Biochemist: Our nanobody covers a patch of helices and loops on a VapC family toxin from an Acidicapsa type II toxin-antitoxin system.

The target sequence is: MKLLLDTNALLWMMNGSPQLSQRANAAIRSLSNEGFVSIGSIWEAAIKHRSGNLPQAATLLSDPRAVLANLNLTPLPLHLEHAKLAGLMTNSHKDPLNRMIAAQAILEGLTLVSADAIFDSMLVTRLW

The starting binder is: EVQLVESGGGLVQAGGSLGLSCSASGLVSSILVTGWYRQAPGKQREFVARIAIGGTTNYADTVKGRFTISRDNAKNTVYLQMNSLKPEDTAVYYCSSYVSNDNTYWGQGTLVTVSS

This is the structural model for those sequences.
């Protein structure tokens, strides 16, 4: 499987948090799976860290490429079609990152690792 | 606001082929993604294939190389061509569309039975 972690799943994996489900943890650690992280998650983490709302992101933000490499995770760049599809979604939940992550999962054929069930209504394959 | 109707299901021998159609009506210009899902008795519904408005397609690993999803925009119809069918492909196949106002619509399903 090709996996896309949302921001919370990444942070929970980094910190060894029990909030990462057993199923998600097993999938991310499987040698048969490839794990990806959207560059949009780095942007979100930086915003929240700067405002004081995410101090645990400090390690990630010091060297995102090295942190992701150590976790065997590949940064997923944003492409034109990701932005276009995400922008065409008018979601009653006003979280543009959820729309971006959903669009990337759809267009790149990724299974989204997320605790957030809102993705189920977006025809995204979700694992938790 | 969007109605989806599947057709093309039936009984087929292992190794055979079958084509499914999903006809959309209503506010079809709002459709962003259309996908095929399947559910075998006693199992959870699983993803099969999807096609996005830009034409990008994705497939479940279990069907990759055997199934092809395509779209005819003039007919507002999405197709699933299923080749090299196996008994484990037996399921009710559902068409589903995600639309721009964050709604998801489902068809009624069409039964595919693959006998060996």

What is that surface like?

Structural biologist: It offers hydrophobic side chains, including Leu85, Leu88, Met89, Ile106, Leu107 and Leu123, alongside polar Thr90, Asn91, Ser121 and Thr125. Numbering is sequential along each chain, with no antibody scheme. All structures and binding effects here are computed, not measured.

Biochemist: We compare each candidate with the reference, the best design so far. What about isoleucine 53 to proline in the binder's CDR2?

Structural biologist: Ile53 only grazes target Leu88. The candidate is predicted to bind much more weakly, and has no reliable placement on the target. So little contact hardly explains that; proline may distort the loop's backbone.

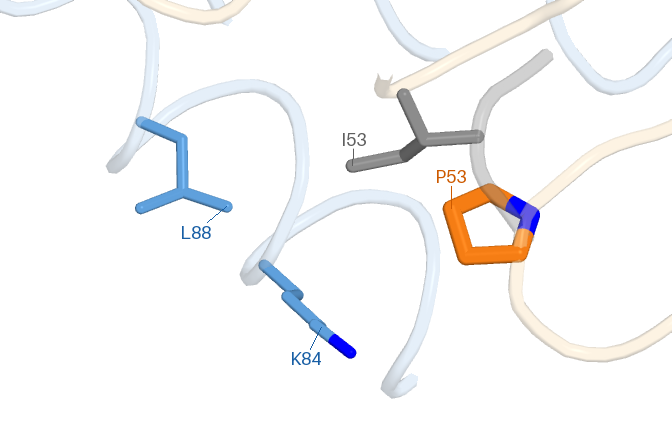
Isoleucine 53 to proline, with the old side chain gray, the new one orange, and target Lys84 and Leu88 blue. In every panel, a dashed line is a polar contact in that particular model; the description keeps to bonds found in a majority of the models.

Biochemist: What about tyrosine 98 to histidine, aspartate 102 to tyrosine and threonine 104 to asparagine, together in CDR3?

Structural biologist: Tyr98 lies against target Met89, Ser121, Met122 and Leu123, and Asp102 against Asn91. Thr104 hydrogen-bonds to the target's Ser121 backbone and touches Leu123. Predicted affinity falls sharply. No dependable complex emerges, and the replacements' effects cannot be separated.

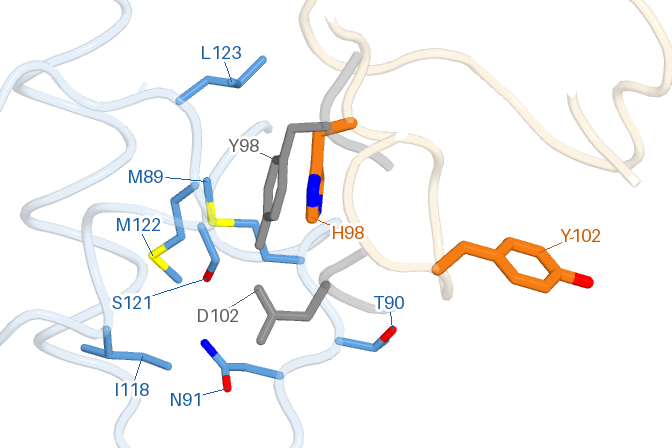
Aspartate 102 to tyrosine and tyrosine 98 to histidine, overlaid on the earlier pose near target Met89, Asn91 and Leu123.

Biochemist: And threonine 104 to glutamate alone?

Structural biologist: Thr104 has those contacts with target Ser121 and Leu123, and replacing it is predicted to be strongly deleterious. The new contacts are uncertain, but a longer, charged side chain may fit poorly, especially near target Asp120.

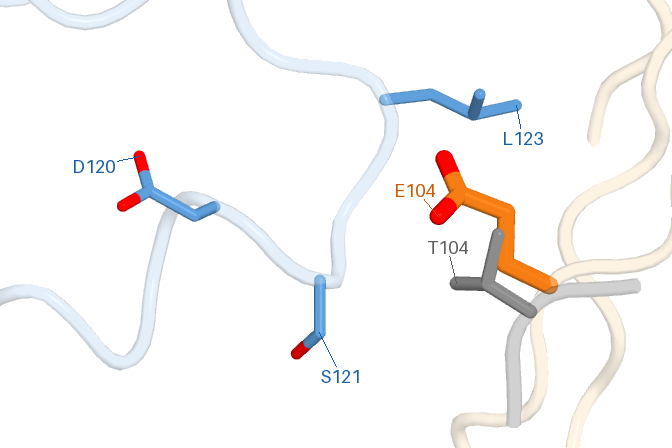
Threonine 104 to glutamate, beside target Asp120, Ser121 and Leu123.

Biochemist: How about asparagine 58 to serine, tyrosine 98 to phenylalanine and serine 100 to arginine?

Structural biologist: Asn58 in CDR2 touches target Gly109, Tyr98 covers the patch around Met122, and Ser100 in CDR3 hydrogen-bonds through its backbone to target Thr90. Predicted affinity is far lower. The binding geometry is unresolved, and we cannot single out any change, even the missing tyrosine hydroxyl.

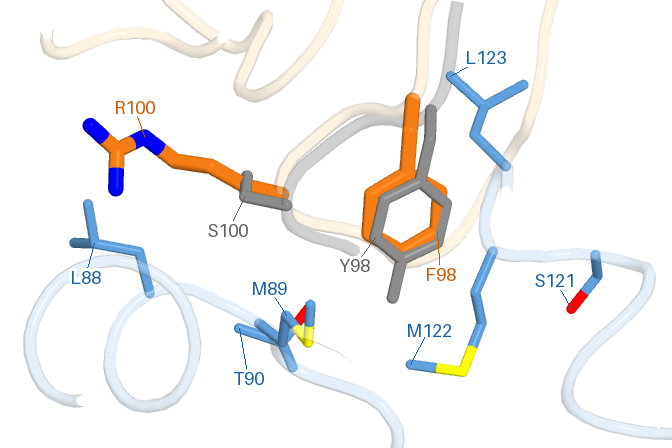
Tyrosine 98 to phenylalanine and serine 100 to arginine, near target Met89, Thr90 and Met122.

Biochemist: What does aspartate 102 to valine do?

Structural biologist: Asp102 rests against target Asn91. This candidate is predicted to bind far more weakly, with no trustworthy docked arrangement. Branched, nonpolar valine probably suits this polar target loop poorly.

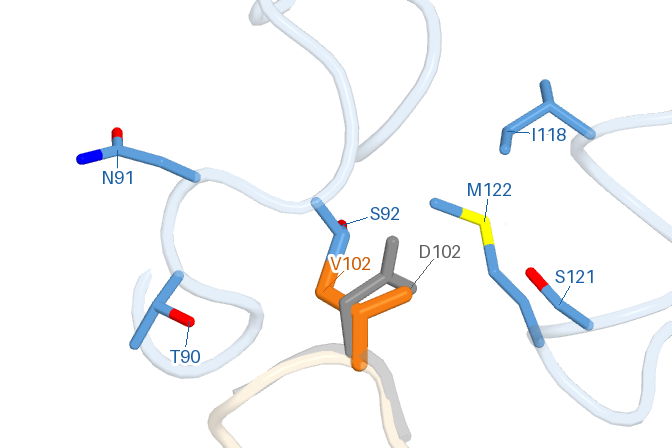
Aspartate 102 to valine, near target Thr90, Asn91 and Ser92.

Biochemist: And valine 33 to leucine, alanine 52 to valine and serine 100 to glutamine?

Structural biologist: Val33 in CDR1 contacts target Ile106 and Leu123, Ala52 in CDR2 just brushes Ile106 and Leu107, and Ser100 bonds to Thr90. Predicted affinity rises, and this becomes the reference. Leu33 keeps the same partners, Val52 settles against target Leu85 and Leu107, and Gln100 only skims Leu88, Met89 and Thr90. Fuller hydrophobic packing may outweigh the lost hydrogen bonding, though no replacement can take individual credit.

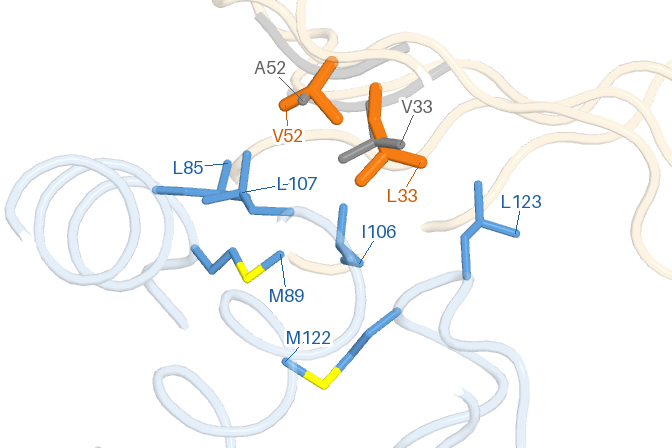
Valine 33 to leucine and alanine 52 to valine, with target Leu85, Ile106, Leu107 and Leu123.

Biochemist: What about valine 99 to alanine in CDR3?

Structural biologist: Val99 has no consistent target contact. The replacement is predicted to be beneficial and is carried forward. Alanine has none either, so contacts do not explain the gain; perhaps the loop adopts its bound shape more easily.

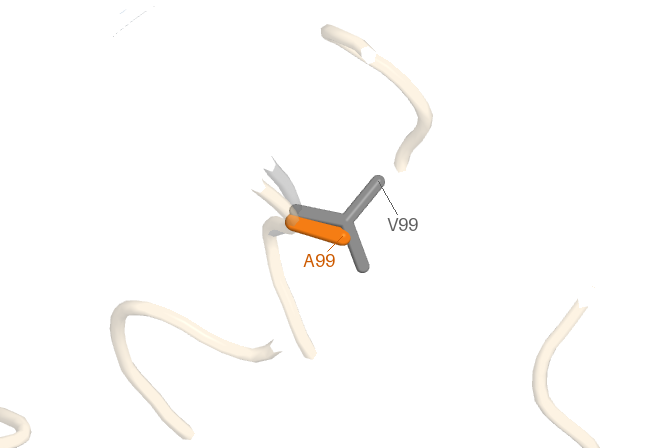
Valine 99 to alanine, with no target residue close enough to draw.

Biochemist: And leucine 32 to isoleucine in CDR1?

Structural biologist: Leu32 sits against target Leu88 and Met89. Predicted affinity falls, so leucine stays. Isoleucine reaches the same residues, but binder Trp106 loses its contact with target Leu123. Branching nearer the backbone may shift how the binder sits.

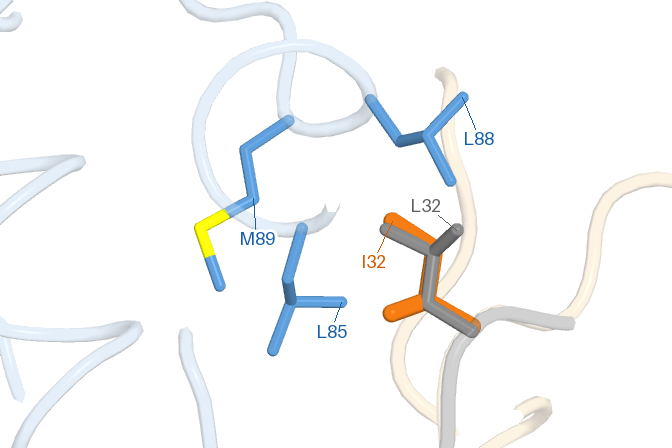
Leucine 32 to isoleucine, beside target Leu85, Leu88 and Met89.

Biochemist: How does tyrosine 98 to asparagine fare?

Structural biologist: Tyr98 still spans target Met89, Ser121, Met122 and Leu123. The candidate is predicted to bind much more weakly. It finds no convincing position, plausibly because a small amide cannot cover the surface that the ring does.

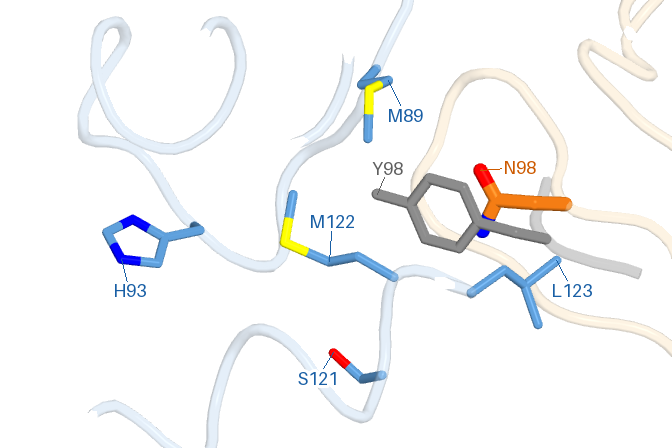
Tyrosine 98 to asparagine, near target Met89, Ser121, Met122 and Leu123.

Biochemist: What about valine 28 to threonine in CDR1?

Structural biologist: Val28 makes no persistent contact with the target. The candidate is predicted to bind more tightly and becomes the reference. Thr28 makes none either, and the binder's framework Tyr37 loses contact with target Leu123. The contacts leave this gain unexplained, though a polar group may suit an exposed position.

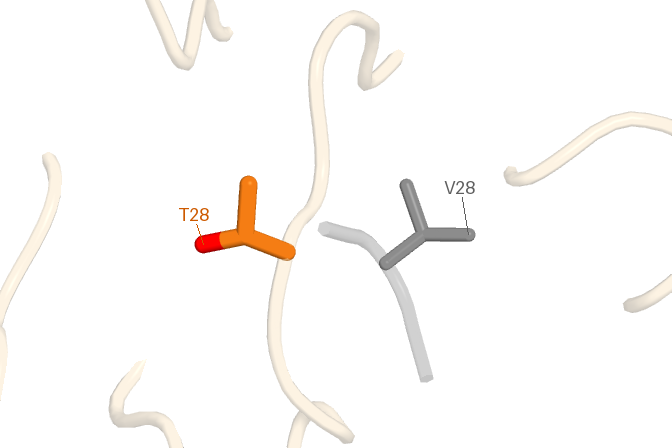
Valine 28 to threonine, with the old binder overlaid on the new pose and no target residue near enough to draw.

Biochemist: And threonine 56 to leucine in CDR2?

Structural biologist: Thr56 leans on target Leu107. Predicted affinity is lower, and threonine is retained. Leucine also touches only Leu107, so it may add hydrophobic surface without burying it usefully.

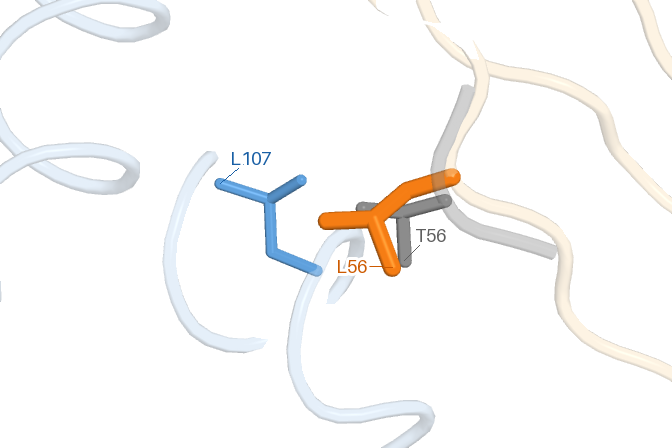
Threonine 56 to leucine, beside target Leu107.

Biochemist: What happens with tyrosine 98 to arginine?

Structural biologist: In the current reference, Tyr98 contacts target Ser121, Met122 and Leu123. The replacement is predicted to be strongly deleterious. Arginine keeps Met122 and Leu123 but loses Ser121, while binder Asp102 loses target Asn91. A flexible, charged chain seems a poor substitute for the flat ring.

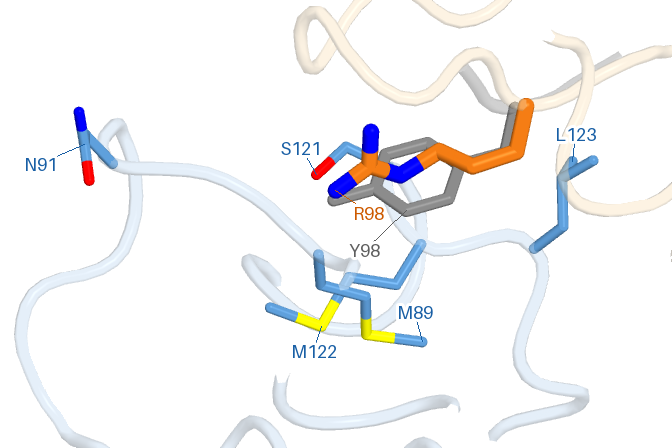
Tyrosine 98 to arginine, near target Asn91, Ser121, Met122 and Leu123.

Biochemist: How about tyrosine 98 to isoleucine, glutamine 100 to aspartate and asparagine 101 to glutamine?

Structural biologist: Tyr98 has those same partners. Gln100 now rests on target Leu88 and bonds through its backbone to Thr90, which binder Asn101 lightly brushes. Predicted affinity falls steeply, and the complex cannot be placed reliably. Losing the ring could contribute, but so could either other replacement.

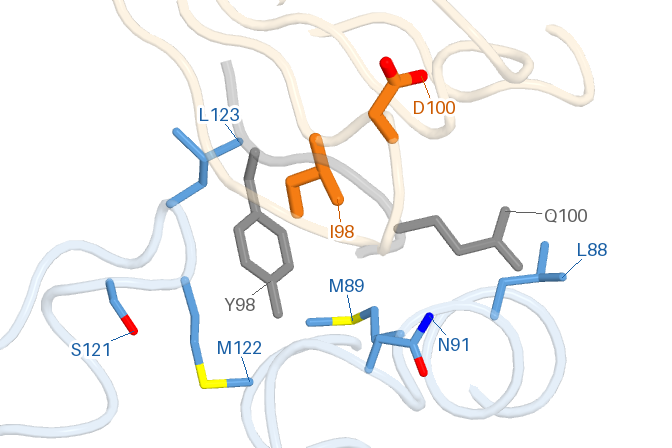
Tyrosine 98 to isoleucine and glutamine 100 to aspartate, near target Leu88, Met89, Met122 and Leu123.

Biochemist: And tyrosine 98 to leucine?

Structural biologist: Tyrosine again starts against target Ser121, Met122 and Leu123. Predicted affinity is much lower. Leucine contacts Met89, Met122 and Leu123 but misses Ser121, and binder Tyr37 regains target Leu123. Hydrophobicity alone appears insufficient; tyrosine's shape, reach or hydroxyl probably matters.

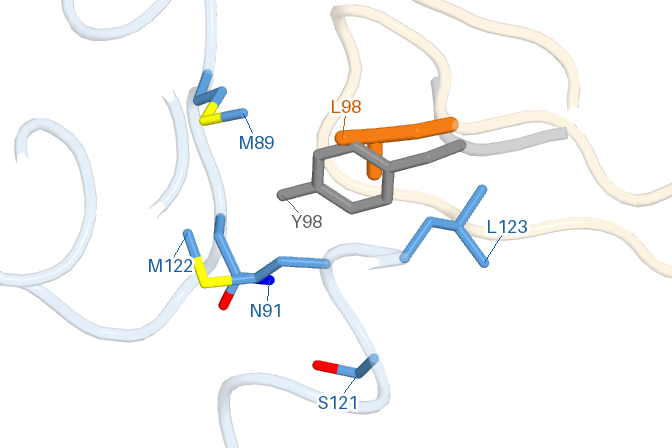
Tyrosine 98 to leucine, with target Met89, Ser121, Met122 and Leu123.

Biochemist: What about threonine 104 to glutamine?

Structural biologist: Thr104 bonds to the target's Ser121 backbone and lies against Leu123. The candidate is predicted to bind far more weakly. Glutamine preserves those interactions and adds a hydrogen bond to the target's Asp120 backbone, but binder Asp102 loses target Asn91. As with glutamate, the extra length may displace CDR3.

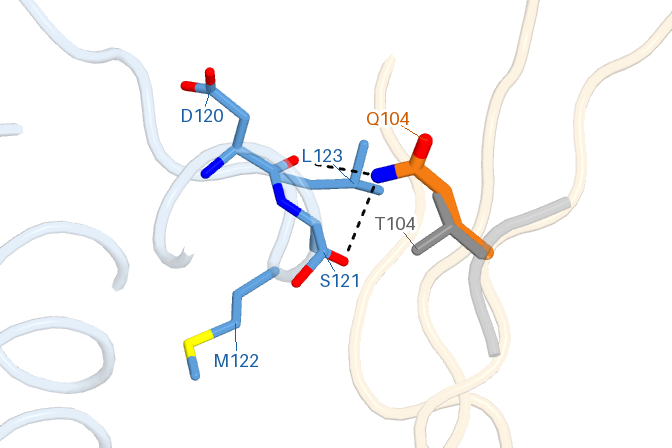
Threonine 104 to glutamine, beside target Asp120, Ser121, Met122 and Leu123.

Biochemist: Which design is best overall?

Structural biologist: The one combining valine 28 to threonine, valine 33 to leucine, alanine 52 to valine, valine 99 to alanine and serine 100 to glutamine. It is predicted to bind much more tightly than the starting binder, with a confidently modelled interface.

Its sequence is: EVQLVESGGGLVQAGGSLGLSCSASGLTSSILLTGWYRQAPGKQREFVARIVIGGTTNYADTVKGRFTISRDNAKNTVYLQMNSLKPEDTAVYYCSSYAQNDNTYWGQGTLVTVSS

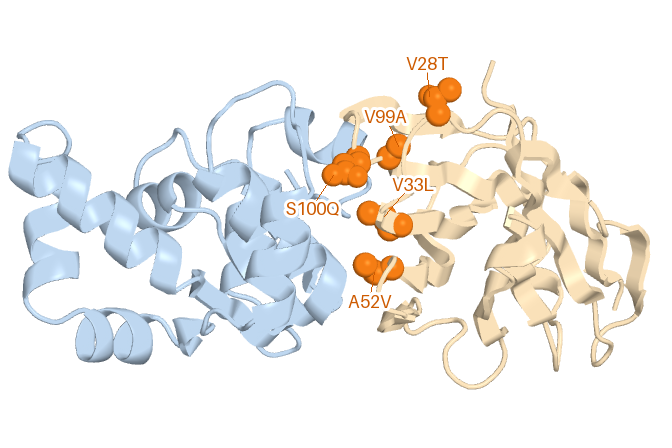
The whole final complex, with the target pale blue, the binder pale orange and the changed side chains as orange spheres.

Biochemist: So what does this target want from a binder?

Structural biologist: The predictions favor aliphatic side chains on its hydrophobic patch: binder Leu32 on target Leu88 and Met89, Leu33 on Ile106 and Leu123, and Val52 on Leu85 and Leu107. Support for Leu33 and Val52 comes only jointly with Gln100. Binder Arg50 hydrogen-bonds to target Thr125 and the Leu123 backbone, although no candidate tests it.

In CDR3, they favor tyrosine at 98 across target Ser121 to Leu123, compact threonine at 104 bonding to the Ser121 backbone, and polar aspartate at 102 against Thr90 and Asn91, bonding to the Ser92 backbone. Outside the direct contacts, they prefer binder Thr28 and Ala99.

They disfavor replacing the binder's Tyr98, lengthening the side chain at 104, and placing proline at 53, valine at 102, isoleucine at 32 or leucine at 56. An extra hydrogen bond or more hydrophobic bulk does not by itself ensure higher predicted affinity.